# Redesigning a nanobody against an anti-sigma factor antagonist

The target is an anti-sigma factor antagonist from Thalassospira: MALEVKIDGSVHIILMVGRLDSSSAGEAETTVKAVIDQGATRLLIDMSGLDYISSAGLRVVLVAAKNMQKSGGAMAICGMSPSVREVFEMTGFLKILKVYDRESEAKEALEG

The starting nanobody, numbered sequentially along its chain, is: EVQLVESGGGLVQAGGSLRLSCVASGIDLVDVNIAWYRQPPGNERDWVATILLDLHLYADSVKGRFTVSRDNAKNTLYLQMNSLEPEDTATYYCWDINHKIWGQGTLVTVSS

Predicted starting complex, target first:
């Protein structure tokens, strides 16, 4: 699992590469928490490199969304593969999260 | 092998309450994380709620009326349904997130 953090304008972007499962969820949670604790008000999780997500991984994403909502910020997700998207659809996450095909669309929505 | 069995369905009058159970069983121990779905007669399955460890999500149509909970010692998840309406009439299913398996369903009928 590889995690990259970048800032593009007012948006903090976390790129997730590989598998987000019980073995990698702790590192992912630590990274996301650090970004939020640094004062991120606009968070984009880019899943274009993500091959797999488990329930532990879903929890990381949900906690991030709730923390951003509590702080008055915004969160979006982009780049889901069909298999990852299915998991989000079946758990109801697509009905409560802002999801976009491309990073550029997600950034525009977060900045607008 | 992981198996899910729903129970607790039945006939209830509008305004009433009902508690459903989803019991997970099998030789392999599982970290049970469940989405609740319902399928009204002649319609598609609709997402109702998700329990993901300590996190709970609800569809807008049930928020404030339905509550999920878990008893880890019994591998059992509950759906408490309050203030039931005729539109809540459906077969209720649980779906295991990690193994992607469905239970057999339990019928809830809400009469006016």
């Amino acid at each position: 699992m590889a995690l990259e953090v970048k800032i593009d304008g007012s948006v903090h972007i976390i790129l997730m590469v590989g598998r987000l499962d019980s073995s990698s969820a702790g590192e992912a949670e630590t990274t996301v928490k650090a970004v939020i604790d640094q004062g991120a008000t606009r968070l984009l999780i880019d899943m274009s490199g993500l091959d797999y997500i488990s329930s532990a991984g879903l929890r990381v994403v949900l906690v991030a969304a709730k923390n951003m909502q509590k702080s008055g910020g915004a969160m979006a997700i982009c780049g889901m593969s069909p298999s990852v998207r299915e998991v989000f659809e079946m758990t109801g996450f697509l009905k409560i999260l802002k999801v976009y095909d491309r990073e550029s669309e997600a950034k525009e929505a977060l900045e607008g | 092998e992981v198996q899910l069995v729903e129970s607790g369905g039945g006939l209830v009058q509008a305004g009433g309450s009902l508690r459903l159970s989803c019991v997970a069983s099998g030789i392999d121990l599982v970290d049970v994380n469940i989405a609740w779905y319902r399928q009204p007669p002649g319609n598609e399955r609709d997402w109702v709620a998700t329990i993901l460890l300590d996190l709970h999500l609800y569809a807008d149509s049930v928020k404030g009326r339905f509550t999920v909970s878990r008893d880890n010692a019994k591998n059992t998840l509950y759906l408490q349904m309050n203030s039931l309406e005729p539109e809540d009439t459906a077969t209720y299913y649980c779906w295991d997130i990690n193994h992607k398996i469905w239970g057999q369903g339990t019928l809830v009928t809400v009469s006016s």

Every structure and outcome here is a model's prediction, and none is an experimental result.

## Step 1: L52→Y

Binder L52, in CDR2, rests against target S55, L58, R59 and F93. How does L52→Y alter the way the binder is predicted to recognise the target?

Recognition worsens, and the starting design remains the current lead. The tyrosine hydrogen-bonds to the backbone of S55 and R59 and touches R59, L62 and F93, but leaves L58. Nearby, binder W47 loses its hydrogen bond to target T91, and binder D54 switches its salt bridge from R59 to K66. The ring probably fits this spot less well than leucine and unsettles its neighbours.

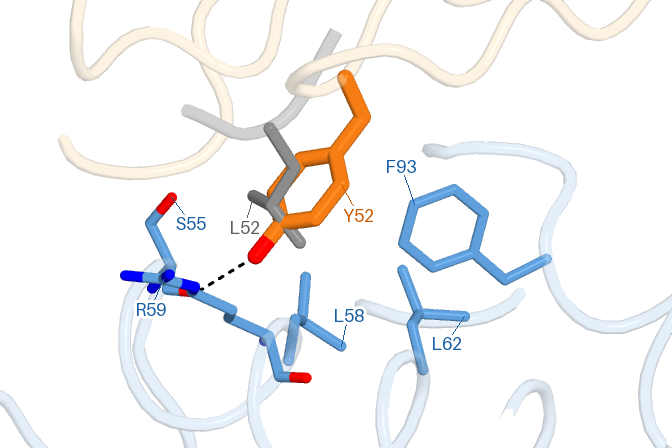
L52→Y beside target S55, L58, R59, L62 and F93, with the old side chain gray, the new one orange and target residues blue. Dashes in these pictures mark polar contacts in a single prediction; the text counts only contacts that most of the models share.

## Step 2: T50→I, L55→N and W95→F

In CDR2, binder T50 hydrogen-bonds to the backbone of target T91, and binder L55 touches target L62. In CDR3, W95 lies against target M90. True or false: T50→I, L55→N and W95→F together weaken predicted binding.

True, and by a lot. The model cannot place this variant on the target with confidence. The replacements remove a bonding hydroxyl, turn a hydrophobic side chain polar and shrink an aromatic ring. Any of these could be responsible.

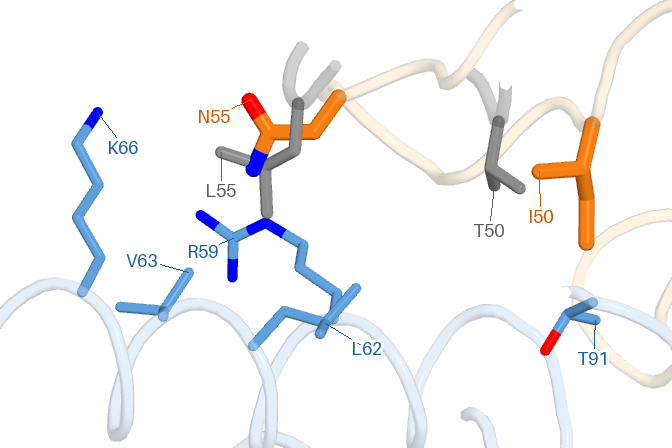
T50→I and L55→N, with target R59, L62, V63, K66 and T91.

## Step 3: D54→Y

Binder D54, in CDR2, forms a salt bridge with target R59. If the D54→Y variant were built, would it be expected to bind better than the current lead?

Probably not; it is predicted to fall far short, and no reliable complex emerges. Tyrosine brings bulk and no negative charge, which suggests that R59 is better served by an acidic partner here.

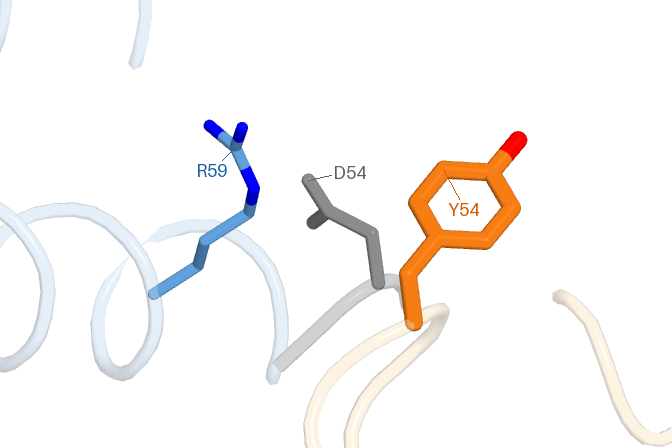
D54→Y beside target R59.

## Step 4: K100→W

Binder K100, in CDR3, pairs its positive charge with target E86. What does K100→W do to predicted recognition?

Recognition worsens. The tryptophan settles against target V87 and M90, and the salt bridge is gone. The new hydrophobic contacts apparently do not make up for replacing a flexible, charged side chain with a rigid ring.

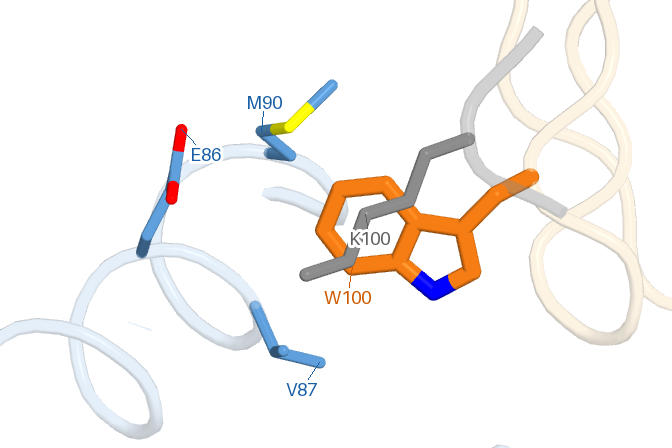
K100→W, with target E86, V87 and M90.

## Step 5: L57→Y

Binder L57, in CDR2, sits against target F93 and I96. True or false: L57→Y makes the nanobody a weaker binder in the model.

False; predicted binding strengthens, and this variant becomes the current lead. The tyrosine keeps both contacts and also reaches target L62, which binder L55 gives up. A broad ring plausibly covers this hydrophobic patch well.

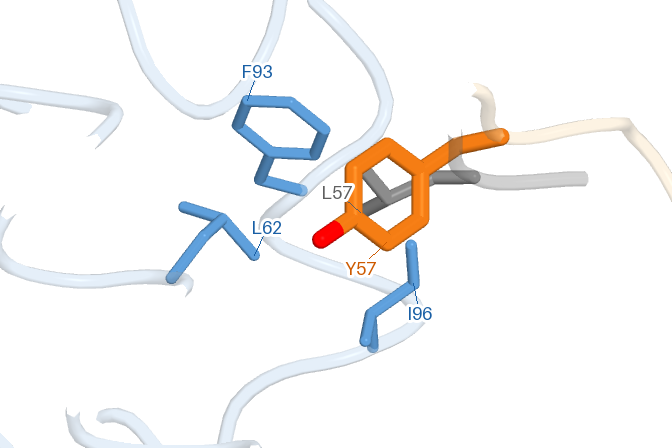
L57→Y, with target L62, F93 and I96.

## Step 6: K100→N

In the current lead, binder K100 still forms its salt bridge with target E86. Would a K100→N variant be expected to outdo that lead?

Probably not; it is predicted to be far weaker, with no dependable binding arrangement. Asparagine is shorter than lysine and uncharged. Both replacements at this position suggest that lysine suits it, but neither shows that the salt bridge is the reason.

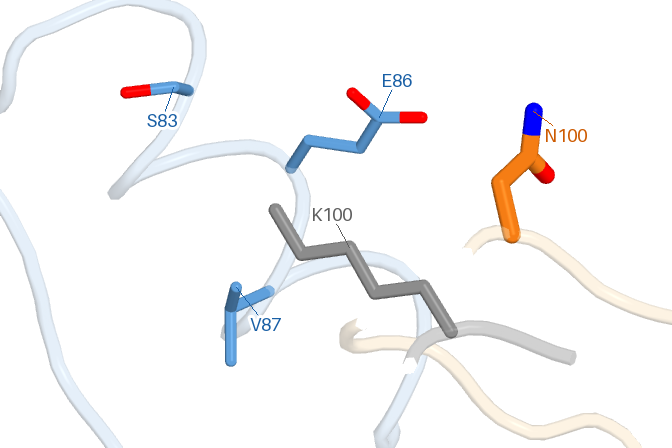
K100→N, with target S83, E86 and V87.

## Step 7: L52→F

Binder L52 is nestled among target S55, L58, R59 and F93. How does L52→F change predicted recognition?

Recognition worsens sharply, and the model finds no convincing way to dock the variant. Phenylalanine is hydrophobic like leucine, so shape is the likelier problem. Tyrosine may have fared less badly because its hydroxyl offers hydrogen bonds in partial compensation.

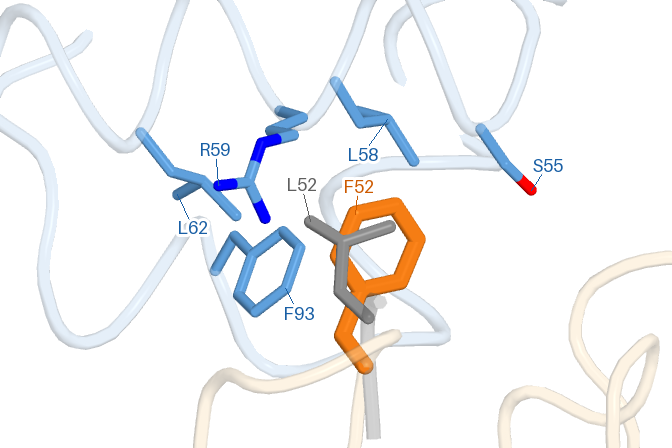
L52→F, with target S55, L58, R59, L62 and F93.

## Step 8: A35→N, W95→M and I97→H

Binder A35, in CDR1, only grazes target M90 and T91. In CDR3, W95 touches M90, while I97 touches target S55 and T91. True or false: combining A35→N, W95→M and I97→H weakens predicted binding.

True, greatly, and the complex becomes uncertain. Two nonpolar side chains turn larger and more polar, while a broad ring is lost. This may spoil the fit around M90 and T91, though no single replacement can be blamed.

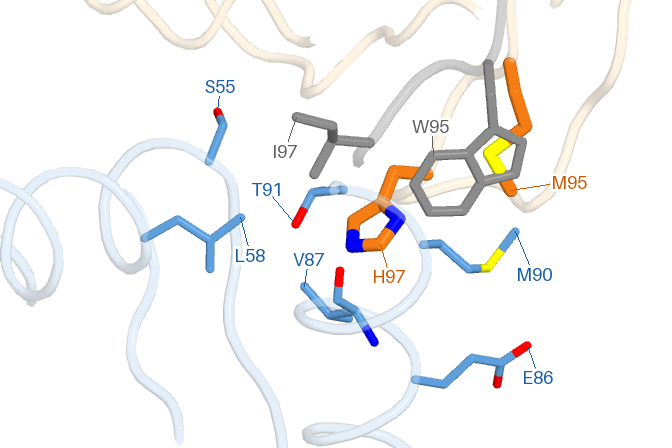
I97→H and W95→M, with target S55, L58, E86, V87, M90 and T91.

## Step 9: N98→D

Binder N98, in CDR3, hydrogen-bonds to both the backbone and the side chain of target S55. If built, would the N98→D variant be expected to beat the current lead?

Most likely, yes. Predicted binding improves, so D98 joins Y57 in the current lead. The aspartate keeps both hydrogen bonds and fits more closely against S55. A charged carboxylate may accept those bonds more strongly than an amide does, with almost no change in size. Binder K100 loses its salt bridge to target E86, so that pairing appears dispensable.

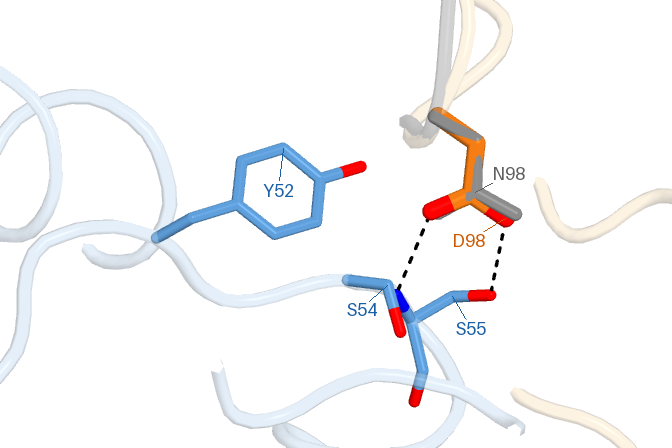
N98→D, with target Y52, S54 and S55.

## Step 10: L55→F

Binder L55 now only brushes target R59, L62 and V63. How does L55→F affect predicted recognition?

Recognition is essentially unchanged, and the current lead keeps its leucine. The phenylalanine makes firmer contact with all three residues, while binder Y57 loses target L62 and picks up G92. The two rings may simply be trading surface with each other.

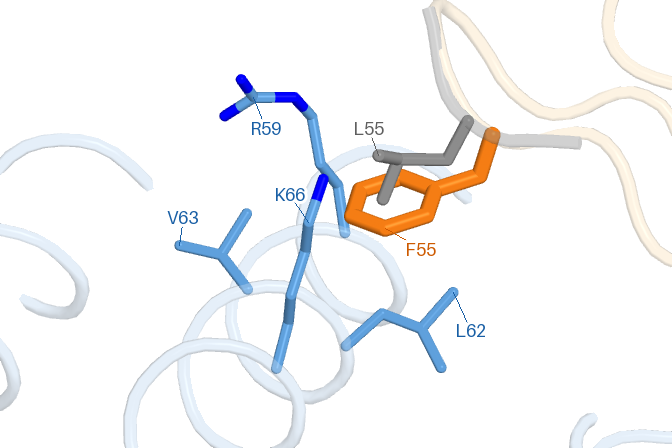
L55→F, with target R59, L62, V63 and K66.

## Step 11: L52→E

Binder L52 touches target S55 and R59 as well as the hydrophobic L58 and F93. True or false: L52→E weakens predicted binding.

True, and the loss is large. The glutamate keeps only the contact with S55 and makes no salt bridge with R59. A charge is probably unwelcome beside L58 and F93. Taken with the two aromatic replacements, this points to a site that prefers a medium-sized aliphatic side chain.

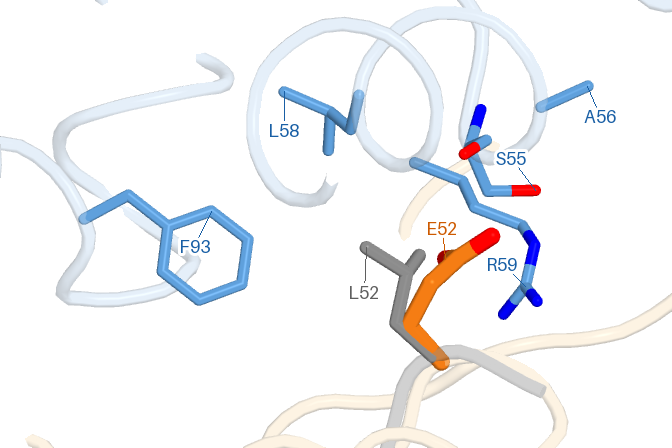
L52→E, with target S55, A56, L58, R59 and F93.

## Step 12: T50→Q

In the current lead, binder T50 hydrogen-bonds to the backbone of target T91 and lies against T91 and F93. Would a T50→Q variant be expected to bind more tightly?

Probably not; it is predicted to fall far behind, and its position on the target is unresolved. Glutamine can make hydrogen bonds too, but it is likely too long for the space that threonine fills.

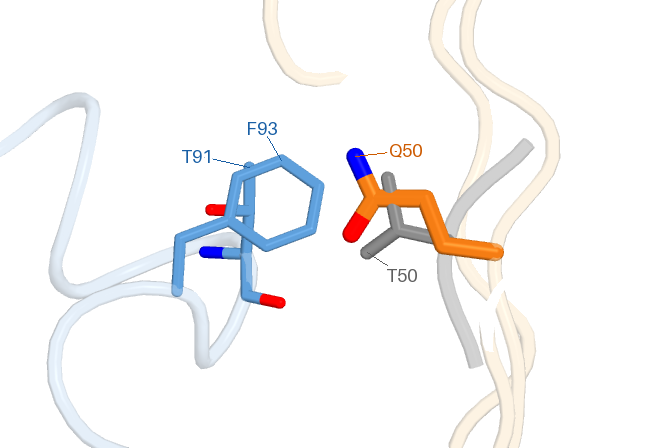
T50→Q beside target T91 and F93.

## Step 13: D54→E, Y57→L and H99→R

Binder D54 pairs with target R59, and binder Y57 covers target L62, F93 and I96. H99, in CDR3, has no lasting contact with the target. How do D54→E, Y57→L and H99→R together alter predicted recognition?

Recognition stays about the same, and none of the three is carried forward from this step. E54 keeps the salt bridge, L57 touches the same three residues as the tyrosine, and R99 finds no stable partner. Binder L55 regains target L62, while T50 loses F93.

The chemistry at the interface is largely conserved, which may explain the tie. Since tyrosine beat leucine in step 5, the other replacements could be offsetting a loss, or D98 may have made the ring less important.

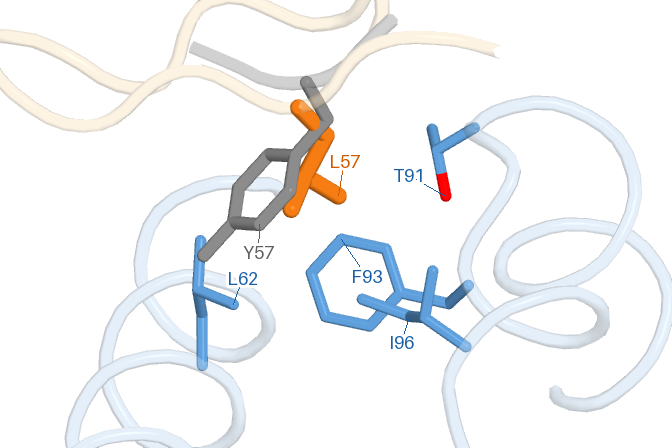
Y57→L, with target L62, T91, F93 and I96.

## Step 14: N33→R

Binder N33, in CDR1, touches target S55 and hydrogen-bonds to it. True or false: N33→R lowers predicted affinity.

True, by a wide margin. The arginine spreads across target S54, S55, L58 and V87, and the salt bridge between binder K100 and target E86 returns. However, N33's hydrogen bond is gone, binder D98 loses both of its bonds to S55, and I97 loses contact with it. The long side chain seems to displace a precise polar network that its added contacts cannot replace.

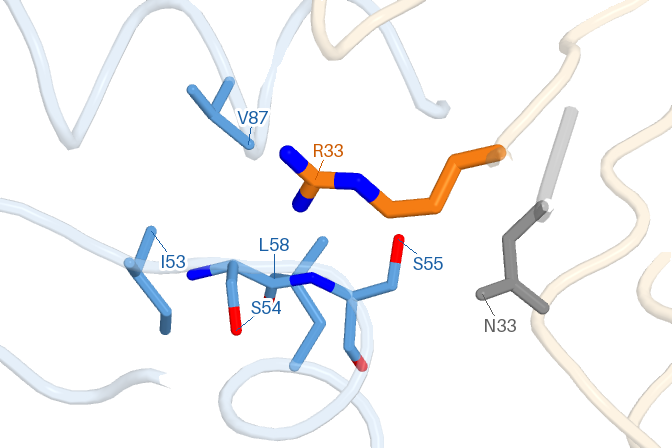
N33→R, with target I53, S54, S55, L58 and V87.

## Step 15: T50→S

Binder T50 bonds to the backbone of target T91 through its hydroxyl and also touches T91 and F93. If built, would the T50→S variant be expected to beat the current lead?

Probably not; its predicted binding is far weaker. Serine keeps the hydrogen bond and the F93 contact but no longer sits snugly against T91. Threonine's methyl group may fill a small gap and steady the hydroxyl, although the contacts alone hardly explain so large a drop.

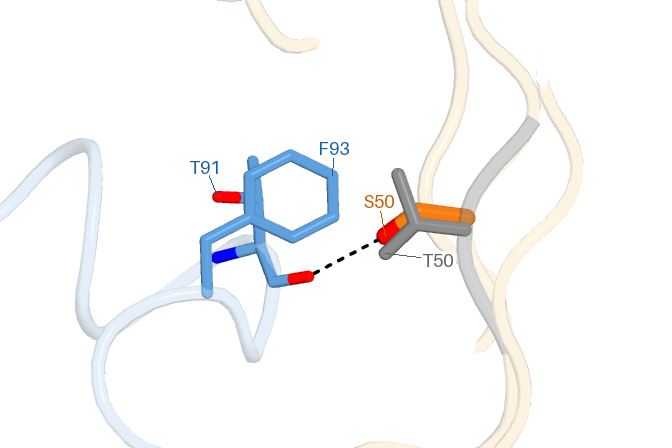
T50→S beside target T91 and F93.

## Step 16: L53→D, D54→E and L55→F

In CDR2, binder L53 leans on target R59, D54 forms a salt bridge with it, and L55 lightly touches R59, L62 and V63. How do L53→D, D54→E and L55→F together change predicted recognition?

Recognition improves, and all three enter the current lead. D53 stays against R59 and adds a salt bridge, E54 keeps the existing one, and F55 lies across target L62, V63 and K66.

A second acid beside R59 is a plausible source of the gain, since L55→F alone and the combination containing D54→E were both neutral. But L53→D is never tested alone, so the credit belongs to the group.

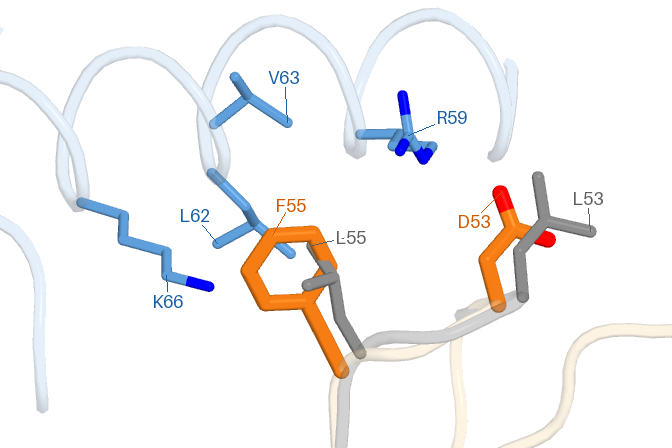
L55→F and L53→D, with target R59, L62, V63 and K66.

## The final design

The best design overall carries L53→D, D54→E, L55→F, L57→Y and N98→D. It is predicted to bind far better than the starting nanobody, and its interface is modelled with confidence.

Its sequence is: EVQLVESGGGLVQAGGSLRLSCVASGIDLVDVNIAWYRQPPGNERDWVATILDEFHYYADSVKGRFTVSRDNAKNTLYLQMNSLEPEDTATYYCWDIDHKIWGQGTLVTVSS

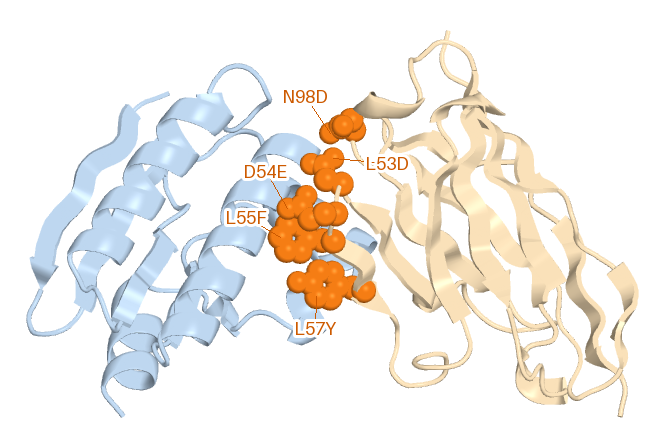
The whole final complex, with the target pale blue, the binder pale orange and the side chains that differ from the start as orange spheres.

## What this target wants from a binder

At target S55, the predictions favor compact hydrogen-bonding partners: asparagine at binder position 33 and aspartate at 98. At target R59, they favor acidic side chains, supplied in the best design by D53 and E54.

The hydrophobic face of the target calls for matched shapes. Leucine is preferred at binder position 52, against L58 and F93. Rings fit at 57, over L62, F93 and I96, and at 55, over L62, V63 and K66, although the latter brings no gain alone.

Around target M90 and T91, the predictions favor threonine at binder position 50, with both its hydroxyl and its methyl group. Framework Y37 and W47 hydrogen-bond to the target backbone here, and W95, I97 and W102 add nonpolar contact. These five persist in the best design, but none is tested individually.

The predictions argue against rings or glutamate at binder position 52, a longer or smaller side chain at 50, arginine at 33 and tyrosine at 54. They also favor keeping K100 over tryptophan or asparagine, even though its salt bridge does not last. Above all, avoid gaining contact area at the cost of the hydrogen bonds to target S55 and T91.